# A minibinder for the Dielma fastidiosa phosphohydrolase

An arginine at the end of a helix marks this site on the phosphohydrolase from Dielma fastidiosa, offering a partner a positive charge, a long side chain and an accessible backbone. Here a 63-residue minibinder faces it. Everything said below about binding comes from computed structures and outcomes, not from measurements.

Target sequence: MSDSMVTQSGERVTPLACDEKQIHIEDIAHALSQLCRANGHTKYFYSVGQHCINCALEAKARGFGKQLQLTALLHDASEAYMADLIRPIKQQMPKYCEAEDQLLAVILKKYGLDPELPASIKMIDDAMLAAEFKDLVGPELIEYQAELITEPDLKEKTCSEIKQTYLKLFQELTQ

Starting binder: QSVIEEIARLSPDRAQARREMLFYIQFVFNKFLRSDPSDPEARRRALREFLDAVREYLRWLRQ

Computed backbone of the complex, before any changes:
């Protein structure tokens, strides 16, 4: 109990000692669709779920295959269990970063993916963050403009809409 | 395996690989530019990553 949580599906999960059997995509999509980016300081609600959808669509636009698109969709899935801790705080907590990487590796392995994120996914994530901050937080907070080839959808959407889109995209990428 | 080789393997064709490699070179150069001046080891590592990326890219172009 002290080391575990109960998810929306009713699953009991131990985030710091997670078993693949405890991981369900429905719980990930549910949690990420309700989890705010930038600790809630965007102009309006913009979720980690919406961010991940946008990253997967960018990977698709760059011509990457389904496995890399799925990796982009899942690259923040550990945050469904550990929250989206902002970089200035997280960088001071190496044990938190290690635990987050370990949980993400379990999630990626469950879905047949490389447990280490390739550089292309990290580059998409950085470029997406720059675009998001420019439009949703403030343009003067980003020192450089990384390139996206898509124009990501940054409009305000409901949690339910994002959850449904996330799950549909997951199903398309795993068939 | 270098990041340039990884990009070559993951990209759908040579034109897209080249574009992605140039994004990677820009990405690592920007990491160097943003690095903390009070941490000279981190700055040297970022610069070496950039120079290695350029060297590997030029090697790849010759193939």
């Amino acid at each position: 109990m002290s080391d575990s949580m109960v998810t929306q599906s009713g699953e009991r999960v131990t985030p710091l000692a997670c078993d693949e059997k405890q991981i369900h995509i429905e719980d990930i999509a549910h949690a990420l669709s309700q989890l705010c980016r930038a600790n809630g300081h965007t102009k309006y609600f913009y979720s980690v779920g919406q961010h991940c959808i946008n990253c997967a669509l960018e990977a698709k636009a760059r011509g990457f295959g389904k496995q890399l698109q799925l990796t982009a969709l899942l690259h923040d899935a550990s945050e469904a269990y550990m929250a989206d801790l902002i970089r200035p705080i997280k960088q001071q907590m190496p044990k938190y970063c290690e635990a987050e990487d370990q949980l993400l590796a379990v999630i990626l392995k469950k879905y047949g993916l490389d447990p280490e994120l390739p550089a292309s996914i990290k580059m998409i994530d950085d470029a997406m963050l720059a675009a998001e901050f420019k439009d949703l937080v403030g343009p003067e907070l980003i020192e450089y403009q990384a390139e996206l080839i898509t124009e990501p959808d940054l409009k305000e959407k409901t949690c339910s809409e994002i959850k449904q889109t996330y799950l549909k995209l997951f199903q398309e990428l795993t068939q | 395996q270098s990041v340039i080789e990884e990009i070559a393997r993951l990209s759908p064709d040579r034109a897209q690989a080249r574009r992605e490699m140039l994004f990677y070179i820009q990405f690592v150069f920007n990491k160097f530019l943003r690095s903390d001046p009070s941490d000279p080891e981190a700055r040297r590592r970022a610069l070496r990553e950039f120079l290695d990326a350029v060297r590997e890219y030029l090697r790849w172009l010759r193939q």

Every mutation is in the binder, and each variant is compared with its parent, the best design up to that point.

## The two contact helices

Do tyrosine in place of Gln16 and valine in place of Arg34 make the binder less effective at binding the target?

Result: Yes, it is predicted to be far less effective. In the parent's second helix, Gln16 hydrogen-bonds to the backbone of target Arg62, and Arg34 to target Tyr144. The variant has no reliable placement on the target, and neither mutation can be blamed alone.

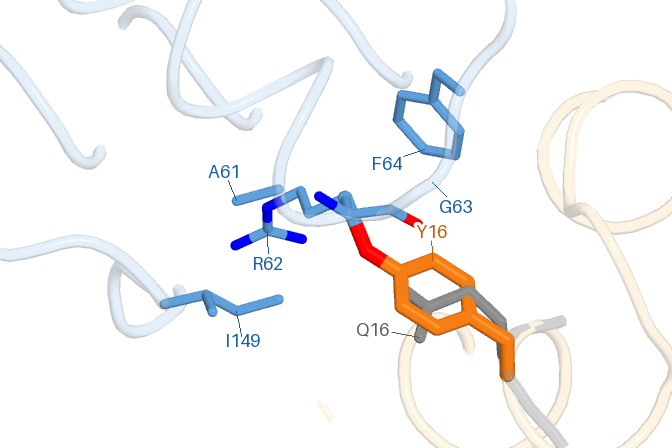
Tyrosine (orange) in place of Gln16 (gray), with target residues including Arg62, Gly63 and Phe64 in blue. Throughout, dashed lines are the polar contacts of just the one model drawn; only those that persist from model to model count as bonds in the text.

With isoleucine in place of Glu6, would the binder hold the target more firmly?

Result: No, much less firmly, according to the prediction. Glu6, in the first helix, rests against target Pro118 and hydrogen-bonds to the backbone of Ala119. An isoleucine side chain cannot make that bond, which may be why no dependable binding arrangement emerges.

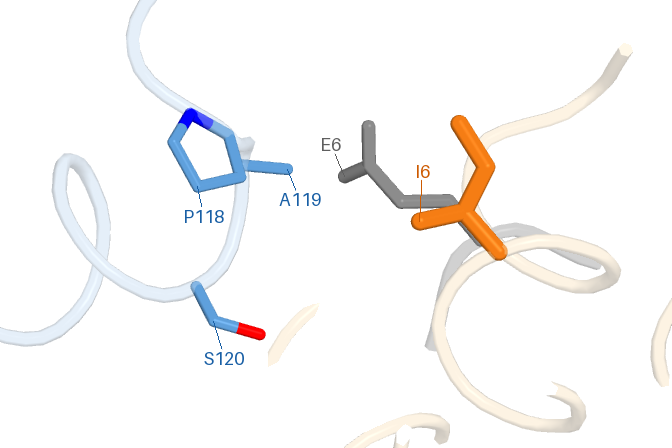
Isoleucine in place of Glu6, overlaid on the parent's pose beside target Pro118, Ala119 and Ser120.

How do phenylalanine in place of Gln16 and arginine in place of Tyr24 affect affinity?

Result: Predicted affinity decreases sharply. Phenylalanine cannot reproduce the Gln16 hydrogen bond to target Arg62, and arginine puts a charge where Tyr24 lies against the target's nonpolar Met123. Either could matter, but the variant's position is too uncertain to reveal new contacts.

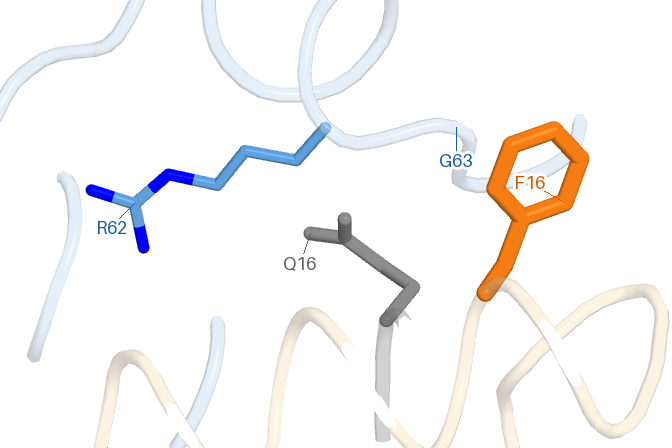
Phenylalanine in place of Gln16, near target Arg62 and Gly63.

Does lysine in place of Gln26 render the binder less effective?

Result: No, it is predicted to be about equally effective, and the parent stays. Gln26, on the second helix, only grazes target Gln145 and Glu147, whereas lysine forms a salt bridge with Glu147. Such a pairing may barely repay the cost of drawing both charges away from water.

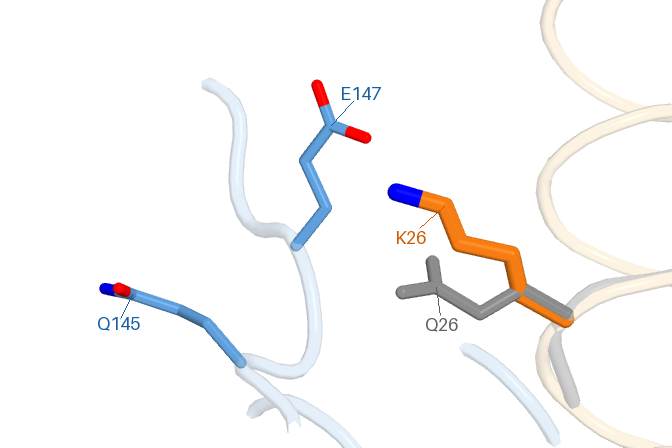
Lysine in place of Gln26, with target Gln145 and Glu147.

Would phenylalanine in place of Arg19 and methionine in place of Phe27 give a firmer hold?

Result: No, the modelled hold is far weaker. In the parent, Arg19 just brushes target Ile149, while Phe27 sits against target Met123 and Asp126. The variant cannot be placed with confidence. Losing the rigid ring at position 27 is a plausible cause, though the mutations are not tested separately.

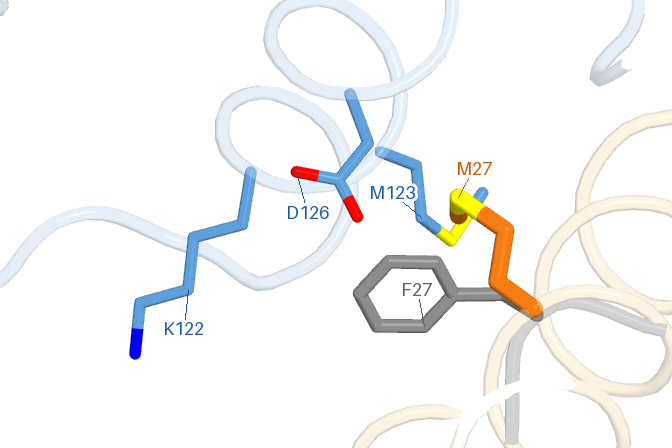
Methionine in place of Phe27, overlaid on the parent's pose beside target Lys122, Met123 and Asp126.

## The binder's loop and the target's Arg62 region

What does alanine in place of Pro12 do to affinity?

Result: Predicted affinity increases, and this variant becomes the parent. Pro12, in the loop between the helices, leans on target Gly63, which alanine scarcely reaches. Binder Gln16 now settles against target Gly63 and Phe64, although Arg34 loses its hydrogen bond to target Tyr144. Removing proline's backbone constraint may let the region fit more closely.

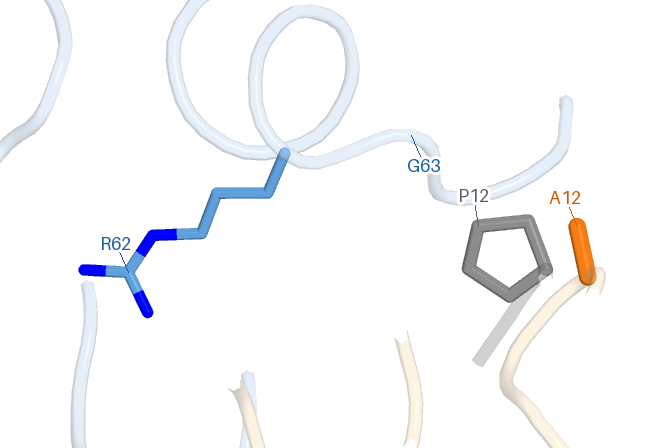
Alanine in place of Pro12, near target Arg62 and Gly63.

Do aspartate in place of Gln16 and asparagine in place of Glu20 leave the binder less effective?

Result: No, it is predicted to be more effective, and both mutations carry forward. Asp16 largely withdraws from the target, giving up glutamine's hydrogen bond to the Arg62 backbone. Position 20 trades its salt bridge with target Arg62 for hydrogen bonds to that residue's backbone and side chain, and stays against Phe64. Asparagine's amide both donates and accepts hydrogen bonds, which probably suits this role.

Elsewhere, binder Ala12 gains a backbone-to-backbone hydrogen bond with target Gly63, and Leu10 meets target Phe64, while the first helix loses contacts with target Pro118 and Ala119. The predicted gain belongs to the two mutations jointly.

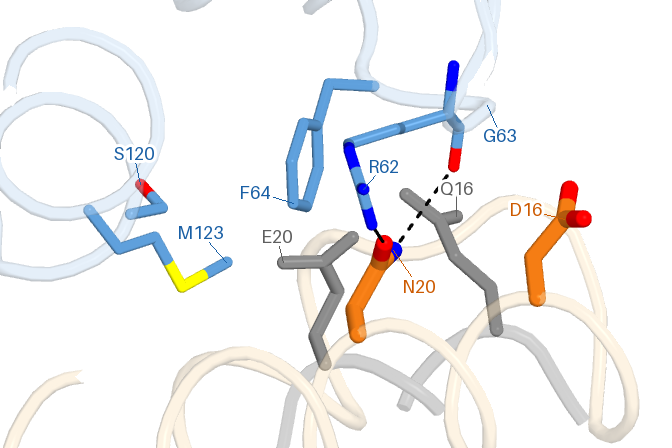
Asparagine in place of Glu20 and aspartate in place of Gln16, with target residues including Arg62, Gly63 and Phe64.

## The margins of the interface

With arginine in place of Gln26, would the binder grip the target more firmly?

Result: No, the computed grip is less firm. Glutamine here only skims target Ala146, while arginine lies along target Glu147 and forms a salt bridge with it. Binder Phe23 shifts from target Ile124 and Ala127 toward Glu147 and Ile149, and Asn20 loses a hydrogen bond to target Arg62. These changes may outweigh a salt bridge that brings no evident benefit with lysine either.

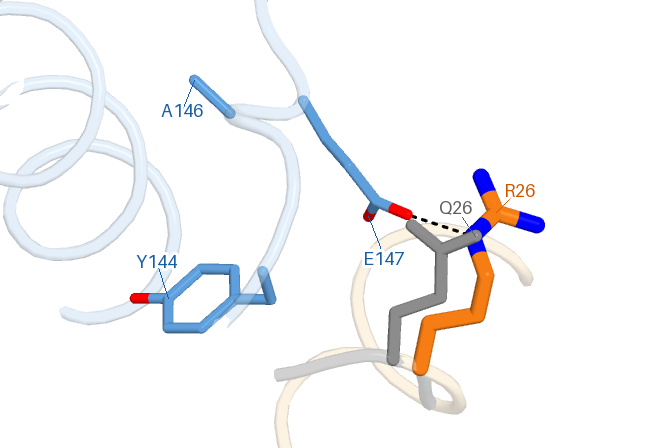
Arginine in place of Gln26, with target Tyr144, Ala146 and Glu147.

How does affinity respond to phenylalanine in place of Val3 and tryptophan in place of Asn30?

Result: Computed affinity falls steeply. Phe3 keeps valine's contact with target Ala119 and adds Ser120. Trp30 stays against target Tyr144, hydrogen-bonds to its backbone and reaches Gln145. However, binder Phe27 parts from target Lys122, and Arg34 loses the salt bridge it makes to target Asp126 in the parent. Added bulk at the margins may disturb the fit elsewhere.

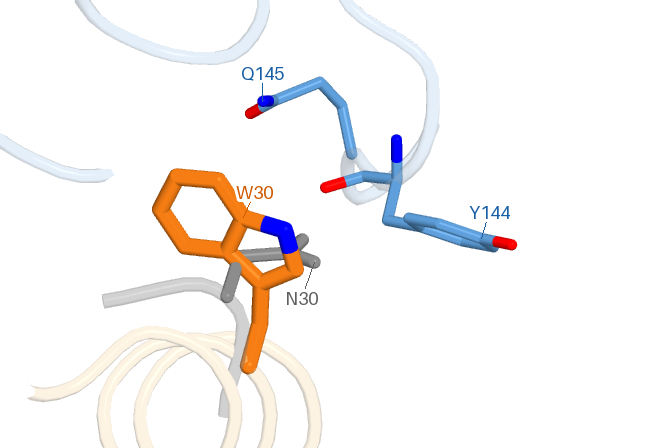
Tryptophan in place of Asn30, beside target Tyr144 and Gln145.

Do isoleucine in place of Leu10 and tyrosine in place of Ser11 make binding less effective?

Result: Yes, far less effective in the prediction. Leu10 nestles against target Phe64 and Leu68, and the loop residue Ser11 lightly touches target Gly63 and Phe64. The variant yields no trustworthy complex. Isoleucine's branching near the backbone or tyrosine's bulk could spoil the approach to the target's loop.

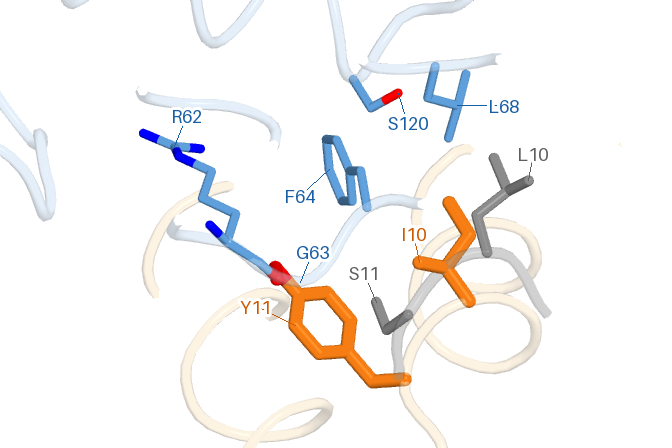
Isoleucine in place of Leu10 and tyrosine in place of Ser11, with target residues including Gly63, Phe64 and Leu68.

Would tyrosine in place of Phe29 let the binder hold on more firmly?

Result: Yes, a firmer hold is predicted, and the mutation joins the parent. Neither residue at this second-helix position makes a lasting contact with the target, so the contacts do not explain the gain.

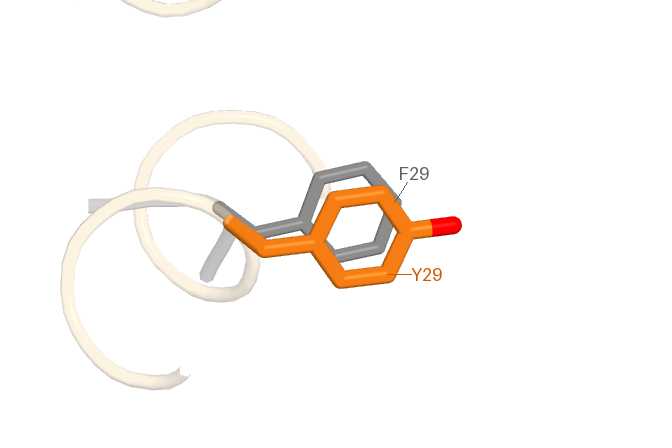
Tyrosine in place of Phe29, with no target residue close enough to be drawn.

## Along the second helix

What is the effect on affinity of leucine in place of Asn20?

Result: Predicted affinity decreases greatly. Asn20 hydrogen-bonds to the backbone and side chain of target Arg62 and touches Phe64, whereas the variant has no well-defined bound position. Leucine is similar in size but nonpolar, which suggests that this spot needs a polar partner for the arginine, as glutamate and asparagine both are.

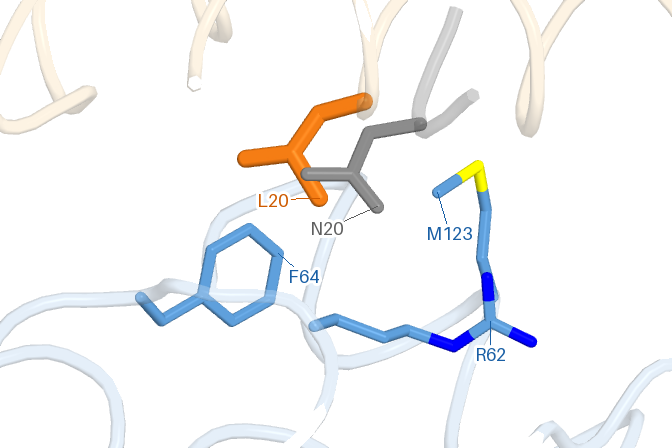
Leucine in place of Asn20, near target Arg62, Phe64 and Met123.

Does proline in place of Arg34 render the binder less effective?

Result: Yes, it is expected to bind less effectively. Arg34 forms a salt bridge with target Asp126, while proline makes no persistent target contact. The lost charge pairing is a likely cause, and proline may also distort the helix.

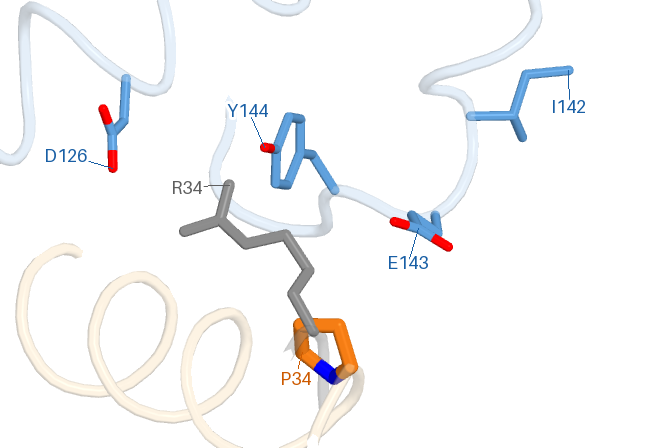
Proline in place of Arg34, with target Asp126, Ile142, Glu143 and Tyr144.

With glutamine in place of Lys31 and glycine in place of Ser38, would the hold be firmer?

Result: No, it is modelled as about as firm as before, and the parent is kept. Lys31 has no stable contact with the target, and glutamine only brushes target Asp126. Position 38, in a loop, has no regular partner on the target in either form.

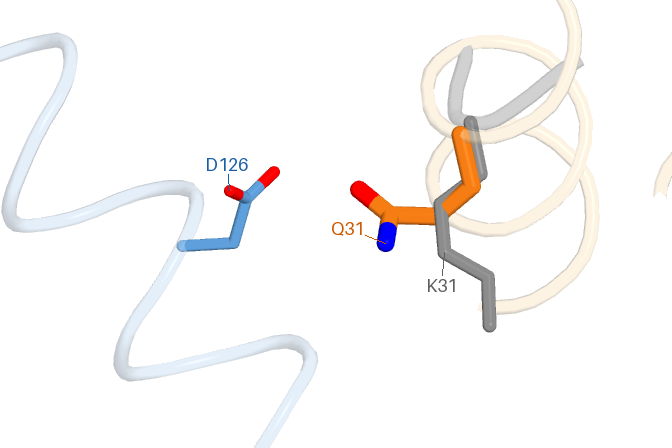
Glutamine in place of Lys31, near target Asp126.

How does isoleucine in place of Phe23 affect affinity?

Result: Predicted affinity drops by a large margin. The Phe23 ring fits among target Arg62, Met123, Ile124, Ala127 and Glu147, where isoleucine makes only glancing contacts. Binder Asn20 loses a hydrogen bond to target Arg62, and Tyr24 and Phe27 lose touch with target Ala119 and Lys122, respectively. New hydrogen bonds from Glu6 and Arg19 to the target's backbone do not compensate. The shorter, branched side chain apparently cannot fill the ring's space.

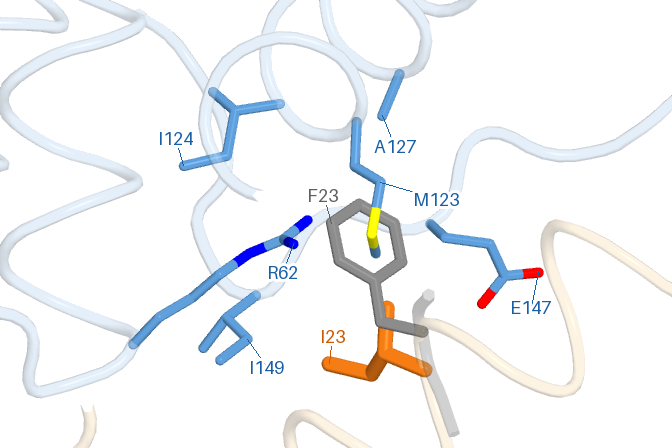
Isoleucine in place of Phe23, with target residues including Arg62, Met123, Ile124 and Ala127.

Do leucine in place of Phe23 and arginine in place of Leu33 make the binder less effective?

Result: Yes, predicted binding is much weaker. Leu23 still meets target Arg62 and Glu147 but loses Met123, Ile124 and Ala127, and binder Asn20, Tyr24 and Phe27 lose the same contacts as with isoleucine. Position 33 has no consistent target contact before or after. The missing ring is the likelier cause, although Arg33 may contribute.

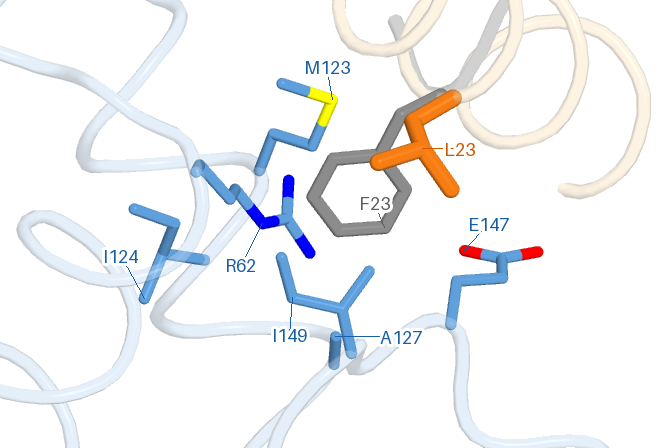
Leucine in place of Phe23, with target residues including Arg62, Met123, Ala127 and Glu147.

## The whole interface

The best design carries alanine in place of Pro12, aspartate in place of Gln16, asparagine in place of Glu20 and tyrosine in place of Phe29. It is predicted to bind far better than the starting binder, with a confidently modelled interface.

Final binder: QSVIEEIARLSADRADARRNMLFYIQFVYNKFLRSDPSDPEARRRALREFLDAVREYLRWLRQ

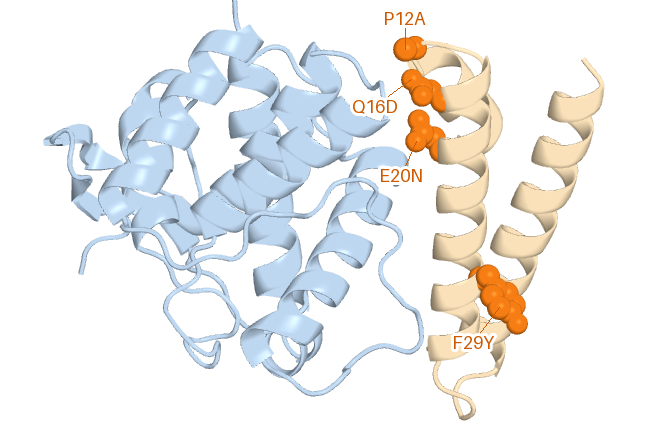
The final complex, with the target in pale blue, the binder in pale orange and the mutated side chains as orange spheres.

The predictions favor an aromatic center on the binder's second helix: Phe23 reaching target Met123, Ile124 and Ala127, with Tyr24 and Phe27 also against Met123. They favor a polar side chain at position 20, with asparagine, accompanied by Asp16, engaging both backbone and side chain of target Arg62. Nearby, the preferred design lays nonpolar Leu10 against target Phe64 and Leu68, and pairs the backbone of a small Ala12 with target Gly63. Positively charged Arg34 complements target Asp126, and Tyr29 helps for reasons the contacts leave open.

The predictions disfavor aliphatic replacements for Phe23, leucine at position 20, isoleucine at 6 and proline at 34. Large aromatic residues at 3, 11, 16, 19 and 30 also appear in poor variants, though always alongside another mutation. A salt bridge from position 26 to target Glu147 brings no predicted gain, and extra contacts at the margins seem a poor trade whenever the central ones loosen.